Researcher: The target is an antibiotic biosynthesis monooxygenase from Streptomyces, possibly just one domain of it, and the binder is a nanobody.

Target sequence: MEFIQIIDYETTQPEAVQALGERFRKEQEGVPGGPSRVMWLHDRDNPDRYVTLLEFPSYEEAMANSGRPEVQEFAARMTELCSREPVFSNCDLRERMER

Starting nanobody: EVQLVESGGGLVQPGGSLRLSCAASGRTSSIDIMGWFRQAPGQEREFVALIRLDDGSTDYSDSAKGRFTISRDNAKNTVYLQMNSLKPEDTGVYFCAAFELKRGFKIYWGQGTQVTVSS

The two are predicted to dock like this:
Amino acid sequence: MEFIQIIDYETTQPEAVQALGERFRKEQEGVPGGPSRVMWLHDRDNPDRYVTLLEFPSYEEAMANSGRPEVQEFAARMTELCSREPVFSNCDLRERMER
Amino acid sequence: EVQLVESGGGLVQPGGSLRLSCAASGRTSSIDIMGWFRQAPGQEREFVALIRLDDGSTDYSDSAKGRFTISRDNAKNTVYLQMNSLKPEDTGVYFCAAFELKRGFKIYWGQGTQVTVSS
């Protein structure tokens, strides 16, 4: 079953977050595993709030990704740039509809 | 809801050894991984070592391999970092970390313990 991890966070340093994310993605080029799709969202109603959606083929692949040391290091660095502790939600994809 | 207490830091000469301890307390049953990170002034916090609590497997940063060993006490929620052949570059604050992966990914941090390697 496809799996979505939702990361809900706030930052006053979005450029630093973007740079950290770009560095991480570059380091992960060619490395197997990791999310199949990433969407980075900015809340129109709360300017400091962002949401990252990570798609994985399965819950098991998402948990394996979270257990990798480089992902944990990335997460720690991201948390330091946030004005609050990020909130993670682990979701099964129940339905996808395309029009 | 999880507290981590580090100990064992100090001042040591190059080539020396230190053993760090981290005791976890509180609602520890949800912790999947424990490990160590370090931070020098003006630098990013960086990974040092981790141990997976389910099977005891470990991972090390390139700078730690061959010199540092992470281990755990089976009877307690305590992990250790044995640091040998210490170099001035190892100087920094060492933080114990605990990772909860299966209930929305959570990081718990200790207060840190200072390690200083200098003559």

Where does it sit?

Modeller: Mainly along the target's helical stretch from Ser66 to Glu80, using framework residues as well as its CDR loops. CDR3 also reaches target Glu85 and Phe88. Numbering is sequential along each chain, without an antibody scheme. Every structure and every effect on binding here comes from computation, not from experiment.

Researcher: The first step is Arg52→Ile/Arg103→Lys/Ile107→Met, in the binder's CDR2 and CDR3. How does it fare?

Modeller: It ranks far lower than the start, which remains the running best. Originally, Arg52 hydrogen-bonds to the backbone of target Gly67, Arg103 grazes target Asn90, and Ile107 rests on target Ala75 and Ala76. Isoleucine cannot make that side-chain hydrogen bond, but the variant has no reliable pose, and the three effects cannot be separated.

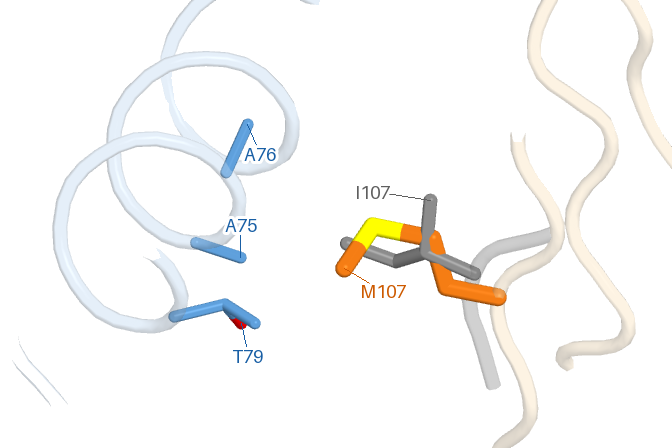
Ile107→Met overlaid on the earlier pose near target Ala75, Ala76 and Thr79, with the old side chain gray, the new one orange and the target blue. Each close-up shows one of several predicted models, with close polar atoms joined by dashes; the text counts only contacts that most of the models share.

Researcher: What about Lys102→Glu/Phe105→Trp, both in CDR3?

Modeller: That ranks higher and becomes the running best. Where Lys102 only skimmed the target, Glu102 packs on its Tyr59 and Met63, hydrogen-bonds to Tyr59, and makes backbone hydrogen bonds with Gln5 and Asn90. Phe105 lay against target Ser66, Ala75 and Phe88. Trp105 keeps the latter two and reaches Ile7, Tyr9, Phe74, Met78 and Pro86, suggesting that the larger ring fills a hydrophobic pocket better.

Nearby, binder Leu101 gains a backbone hydrogen bond to target Ser66, and Arg103 settles on target Phe88. Binder Ile33 and Arg45 lose their links to target Gly67 and Arg77, respectively. Neither change can take the credit alone.

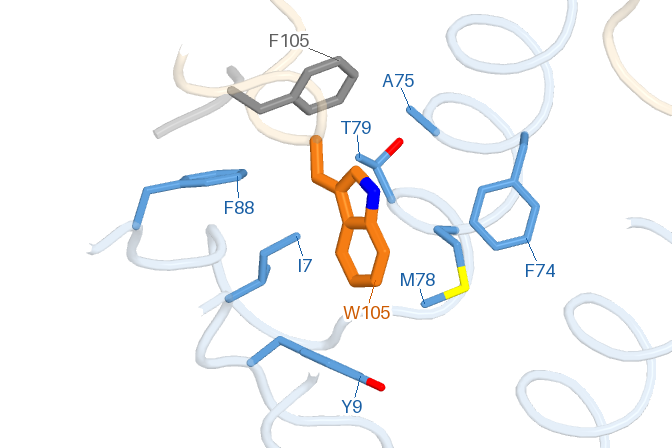
Phe105→Trp among target Ile7, Tyr9, Phe74, Met78 and Phe88, with the old binder laid onto the new pose.

Researcher: And Arg52→Phe by itself, in CDR2?

Modeller: The design ranks much lower and is set aside. The hydrogen bond to target Gly67 disappears, and the nanobody adopts a different pose, with Phe52 against target Glu22, Arg23 and Lys26. In this background, the arginine may help hold the original orientation.

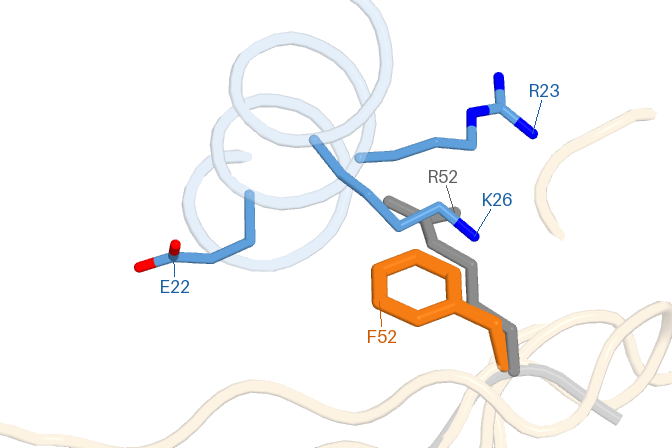
Arg52→Phe near target Glu22, Arg23 and Lys26, with the old binder laid onto the new pose.

Researcher: How does Leu101→Ile/Arg103→Glu in CDR3 compare?

Modeller: Far lower in rank, so the running best stands. Leu101 had packing and a backbone hydrogen bond at target Ser66, while Arg103 lay on target Phe88. No trustworthy pose emerges. Branching closer to the backbone or reversing the charge could each disturb the loop.

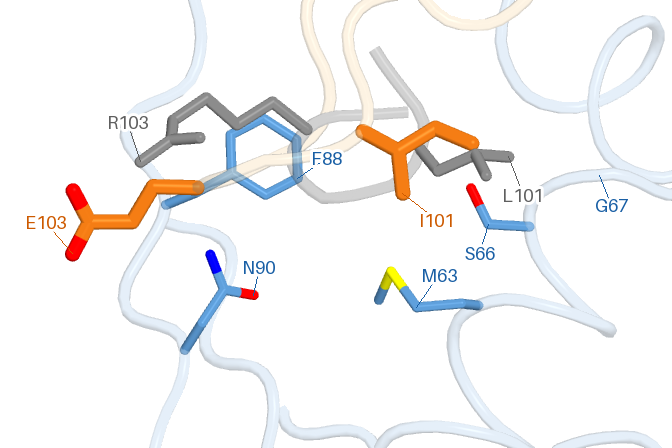
Leu101→Ile/Arg103→Glu overlaid on the earlier pose near target Met63, Ser66, Phe88 and Asn90.

Researcher: Next is Leu50→Ser/Arg52→Phe/Lys106→His, across CDR2 and CDR3.

Modeller: This combination ranks higher, and all three changes carry forward. Leu50 packed on target Pro69, whereas the small Ser50 just brushes target Gln72. Phe52 lies against target Gly67, replacing a hydrogen bond with packing. His106 gives up lysine's salt bridge to target Glu85 but packs on Glu85 and Phe88.

Since Phe52 alone ranked much lower, its surroundings matter. Perhaps shrinking position 50 lets the ring settle on the exposed backbone at the glycine.

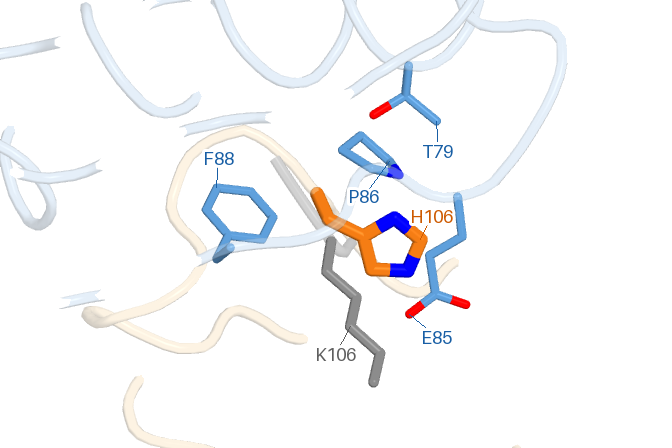
Lys106→His beside target Thr79, Glu85, Pro86 and Phe88.

Researcher: What happens with Glu102→Lys/Trp105→Met in CDR3?

Modeller: It ranks well below the running best and is dropped. Glu102 hydrogen-bonded to target Tyr59, and Trp105 sat among target Ile7, Tyr9, Thr52, Phe74, Met78 and Phe88. Lysine cannot accept a hydrogen bond through its side chain, and methionine lacks the broad ring. Both losses may matter, but the variant's placement is too uncertain to tell.

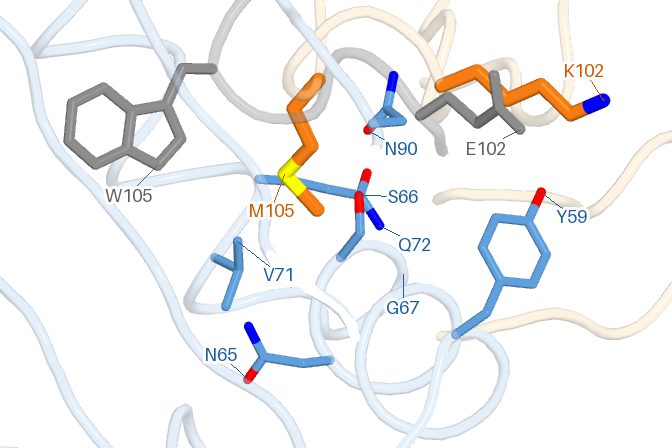
Trp105→Met/Glu102→Lys overlaid on the earlier pose, with target Tyr59, Ser66, Gln72 and Asn90.

Researcher: And Phe52→Trp/Glu102→Leu, in CDR2 and CDR3?

Modeller: The rank falls sharply, so neither is kept. Trp52 still covers target Gly67. Leu102 packs on target Tyr59, Ala62, Met63 and Asn90 and retains the backbone hydrogen bond with Gln5, but the hydrogen bonds with Tyr59 and Asn90 are gone. Binder Phe37 and Phe99 also lose touch with target Ala76 and Ser66, respectively. Greasy packing seems a poor substitute for the glutamate's polar contacts, though the bulkier Trp52 may contribute.

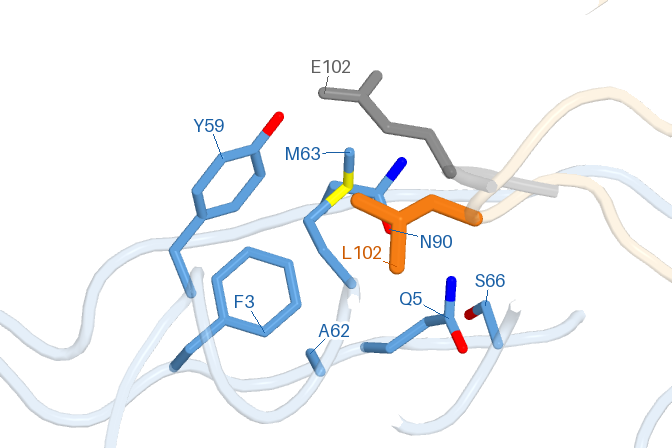
Glu102→Leu among target Gln5, Tyr59, Ala62, Met63 and Asn90.

Researcher: Where does Ile33→Leu/Phe99→Asp land, in CDR1 and CDR3?

Modeller: It ranks lower, leaving the running best in place. Leu33 packs on target Gln72 as isoleucine did. Phe99 covered target Ser66 and Gln72, while the short, charged Asp99 finds no lasting contact. Losing the ring is the likelier cause.

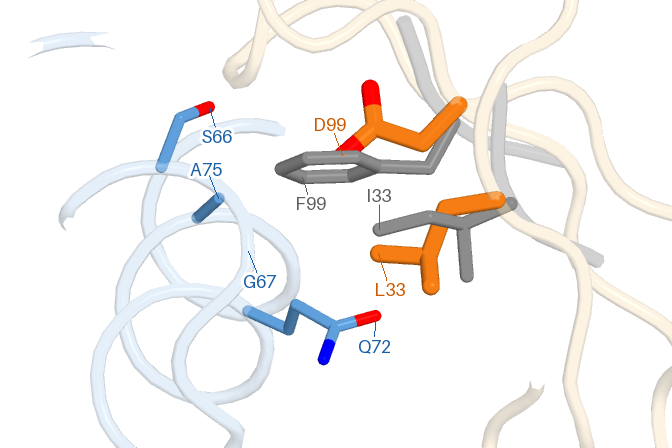
Ile33→Leu/Phe99→Asp near target Ser66, Gly67, Gln72 and Ala75.

Researcher: What of Glu102→Ile/Trp105→Ala in CDR3?

Modeller: That ranks far lower and is discarded. It cannot be placed with confidence. Isoleucine has no polar group to offer target Tyr59, and alanine would presumably leave the tryptophan's pocket largely empty.

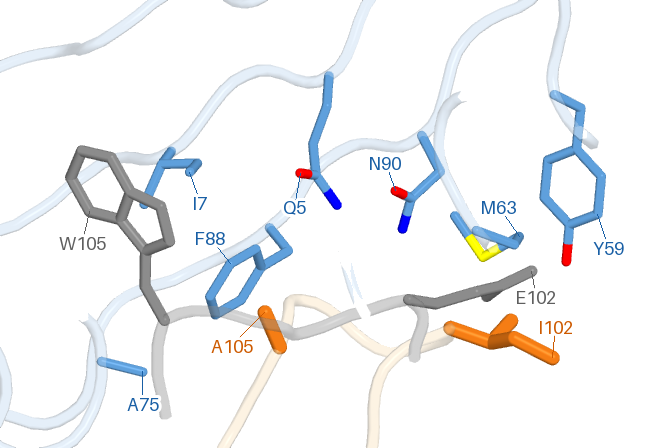
Trp105→Ala/Glu102→Ile overlaid on the earlier pose near target Ile7, Tyr59, Met63 and Phe88.

Researcher: Then Asp59→His/Glu102→Leu, in the binder's CDR2 and CDR3?

Modeller: A much lower rank results, and the running best stays. Binder Asp59 packed on target Pro69, and Glu102 hydrogen-bonded to target Tyr59. This variant lacks a dependable pose. Leu102 recurs in a poorly ranked design, which casts suspicion on it, but the histidine's own effect is unknown.

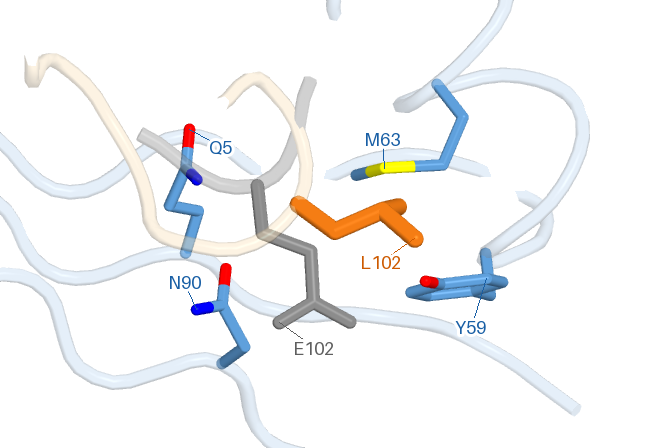
Glu102→Leu overlaid on the earlier pose near target Gln5, Tyr59, Met63 and Asn90.

Researcher: How about His106→Lys alone, in CDR3?

Modeller: It ranks higher and is the new running best. Histidine packed on target Glu85 and Phe88. Lysine leaves Phe88 but restores the salt bridge to Glu85, so a full positive charge appears more useful here than the extra packing. This also suggests that the earlier three-part gain came from the CDR2 pair, Ser50 with Phe52.

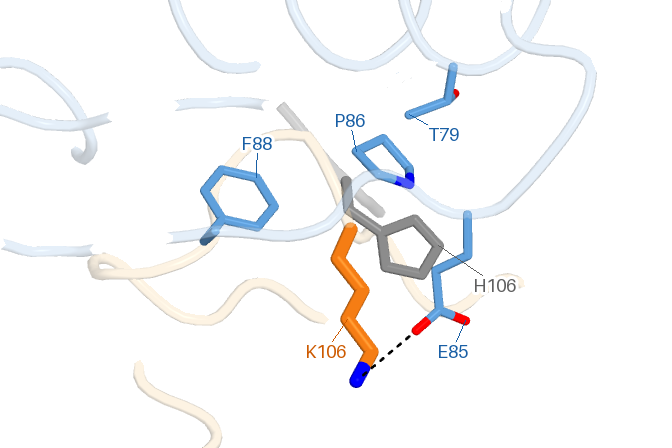
His106→Lys beside target Thr79, Glu85, Pro86 and Phe88.

Researcher: What does Phe52→Asn/Phe99→Thr/Leu101→Arg do, across CDR2 and CDR3?

Modeller: It ranks far below the running best and goes no further. Phe52 lay on target Gly67, Phe99 on target Gln72, and Leu101 on target Met63 and Ser66. All three hydrophobic side chains become polar or charged, plausibly stripping packing from the helical face. The prediction gives no firm pose to check that against.

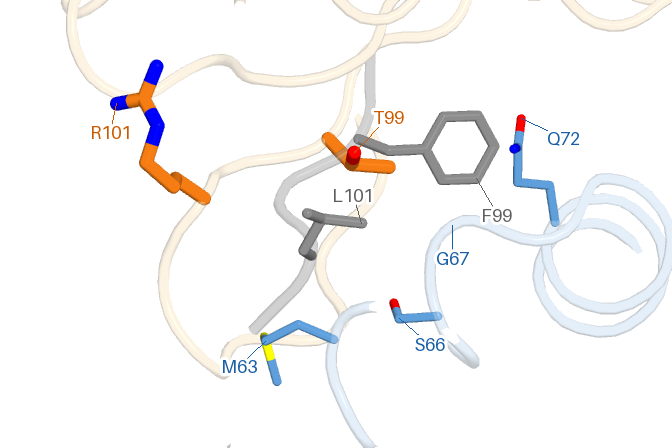
Leu101→Arg/Phe99→Thr overlaid on the earlier pose near target Met63, Ser66, Gly67 and Gln72.

Researcher: And Phe99→Tyr/Leu101→Trp/Glu102→Lys, all in CDR3?

Modeller: These rank much lower together and are not retained. The pose is unresolved. Tyrosine adds a hydroxyl where phenylalanine met target Gln72, tryptophan may crowd target Met63 and Ser66, and lysine removes the carboxylate facing target Tyr59. Any of them could contribute.

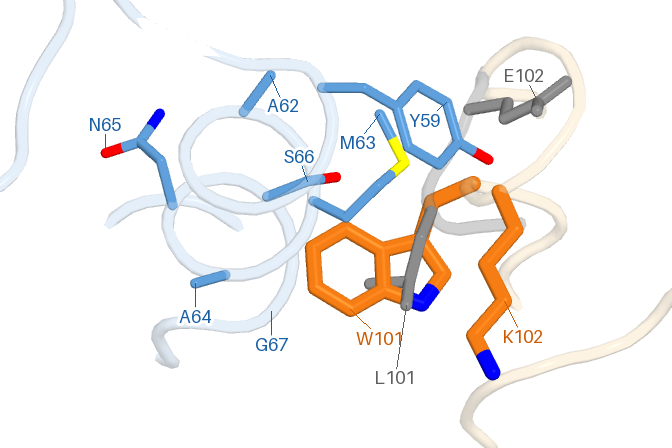
Leu101→Trp/Glu102→Lys overlaid on the earlier pose near target Tyr59, Met63, Ser66 and Gly67.

Researcher: How does Ser50→Tyr/Leu101→Trp do, in CDR2 and CDR3?

Modeller: Its rank is far lower, so the running best holds. Ser50 hardly reached target Gln72, while Leu101 fitted against target Met63 and Ser66. With large rings at both positions, no convincing pose appears. Crowding is a reasonable guess, although neither change is isolated.

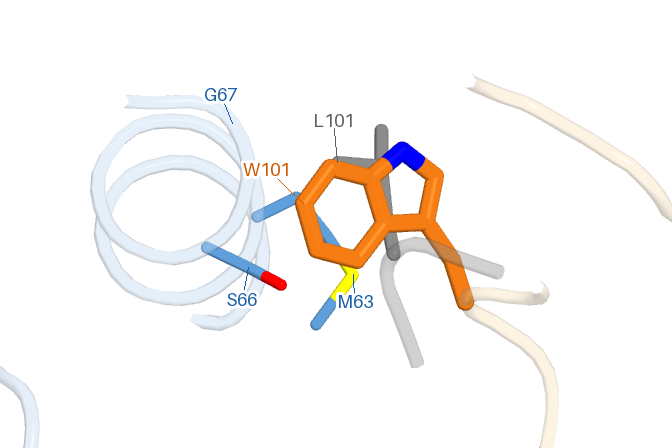
Leu101→Trp overlaid on the earlier pose beside target Met63, Ser66 and Gly67.

Researcher: What about Ile33→Leu/Glu102→Lys, in CDR1 and CDR3?

Modeller: The pair ranks much lower and is left behind. Leu33 preserves the packing on target Gln72. Lys102 keeps the backbone hydrogen bonds with target Gln5 and Asn90 and still touches Met63, but loses both the packing and the hydrogen bond at Tyr59. That points to the glutamate side chain's pairing with Tyr59, which neither lysine nor leucine reproduces.

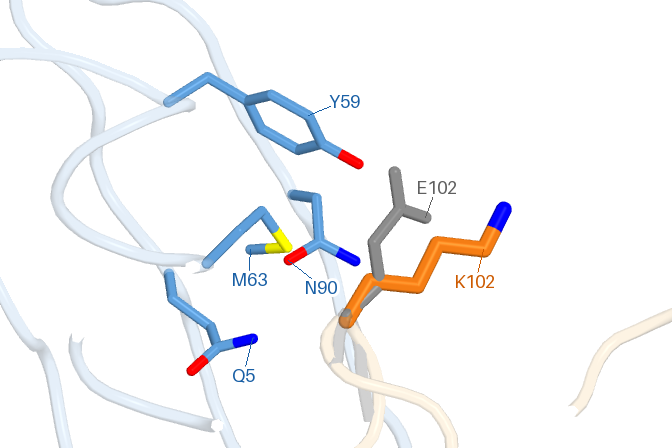
Glu102→Lys among target Gln5, Tyr59, Met63 and Asn90.

Researcher: And Phe99→Asn/Leu101→Tyr/Ile107→Met in CDR3?

Modeller: They rank far lower, and none carries forward. Phe99 packed on target Gln72, Leu101 on target Met63 and Ser66, and Ile107 on target Ala75, Ala76 and Thr79. Reshaping all three may spoil the loop's fit along the helices, but without a credible pose the cause stays open.

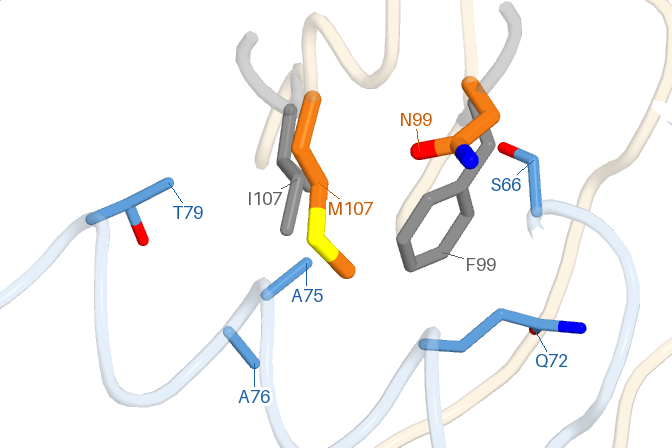
Ile107→Met/Phe99→Asn overlaid on the earlier pose near target Ser66, Gln72, Ala75, Ala76 and Thr79.

Researcher: What comes of Glu100→His/Arg103→Leu in CDR3?

Modeller: It ranks much lower and is not adopted. Glu100 only grazed target Ser66, and His100 has no stable contact. Leu103 packs on target Phe88, as arginine did. These small differences do not explain so large a drop. The charged residues might support the loop's shape.

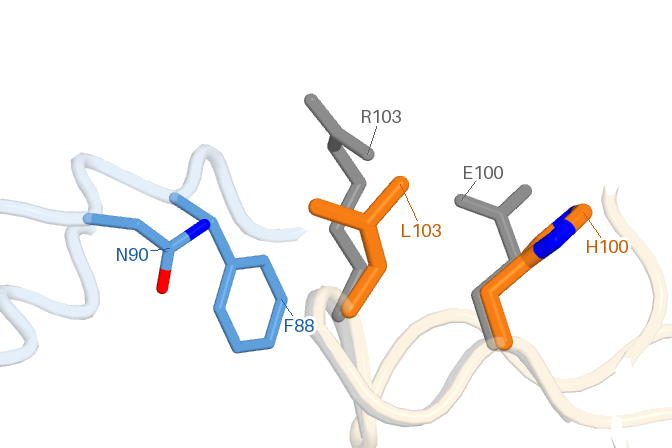
Arg103→Leu/Glu100→His near target Phe88 and Asn90.

Researcher: Which design is best overall?

Modeller: The one reached with His106→Lys. It differs from the start by Leu50→Ser/Arg52→Phe/Lys102→Glu/Phe105→Trp, ranks far higher, and has a confidently predicted interface.

Final nanobody: EVQLVESGGGLVQPGGSLRLSCAASGRTSSIDIMGWFRQAPGQEREFVASIFLDDGSTDYSDSAKGRFTISRDNAKNTVYLQMNSLKPEDTGVYFCAAFELERGWKIYWGQGTQVTVSS

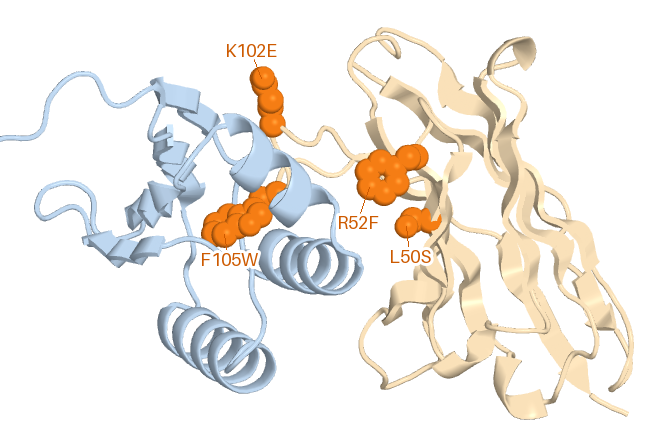
The final complex, with the target pale blue, the binder pale orange and the side chains that differ from the start as orange spheres.

Researcher: So what does this target want from a binder?

Modeller: The predictions favor a CDR3 with tryptophan at 105, filling the pocket around target Ile7, Tyr9, Phe74, Met78 and Phe88. They also favor glutamate at 102 to hydrogen-bond with target Tyr59, and lysine at 106 to pair with target Glu85. Binder Phe99, Leu101 and Ile107 supply hydrophobic packing along the helices. In CDR2, phenylalanine at 52 suits target Gly67 when accompanied by a small serine at 50.

The framework contacts were never varied. Binder Phe37, Phe47 and Trp109 cover the target between Pro69 and Ala76, and Glu44 forms salt bridges with target Arg23 and Arg77.

The predictions disfavor lysine or aliphatic residues at 102, smaller side chains at 105, small polar ones at 99, bulky ones at 101, and replacing Glu100 and Arg103 together. Most of these warnings come from combined changes, so they are less certain for any single position.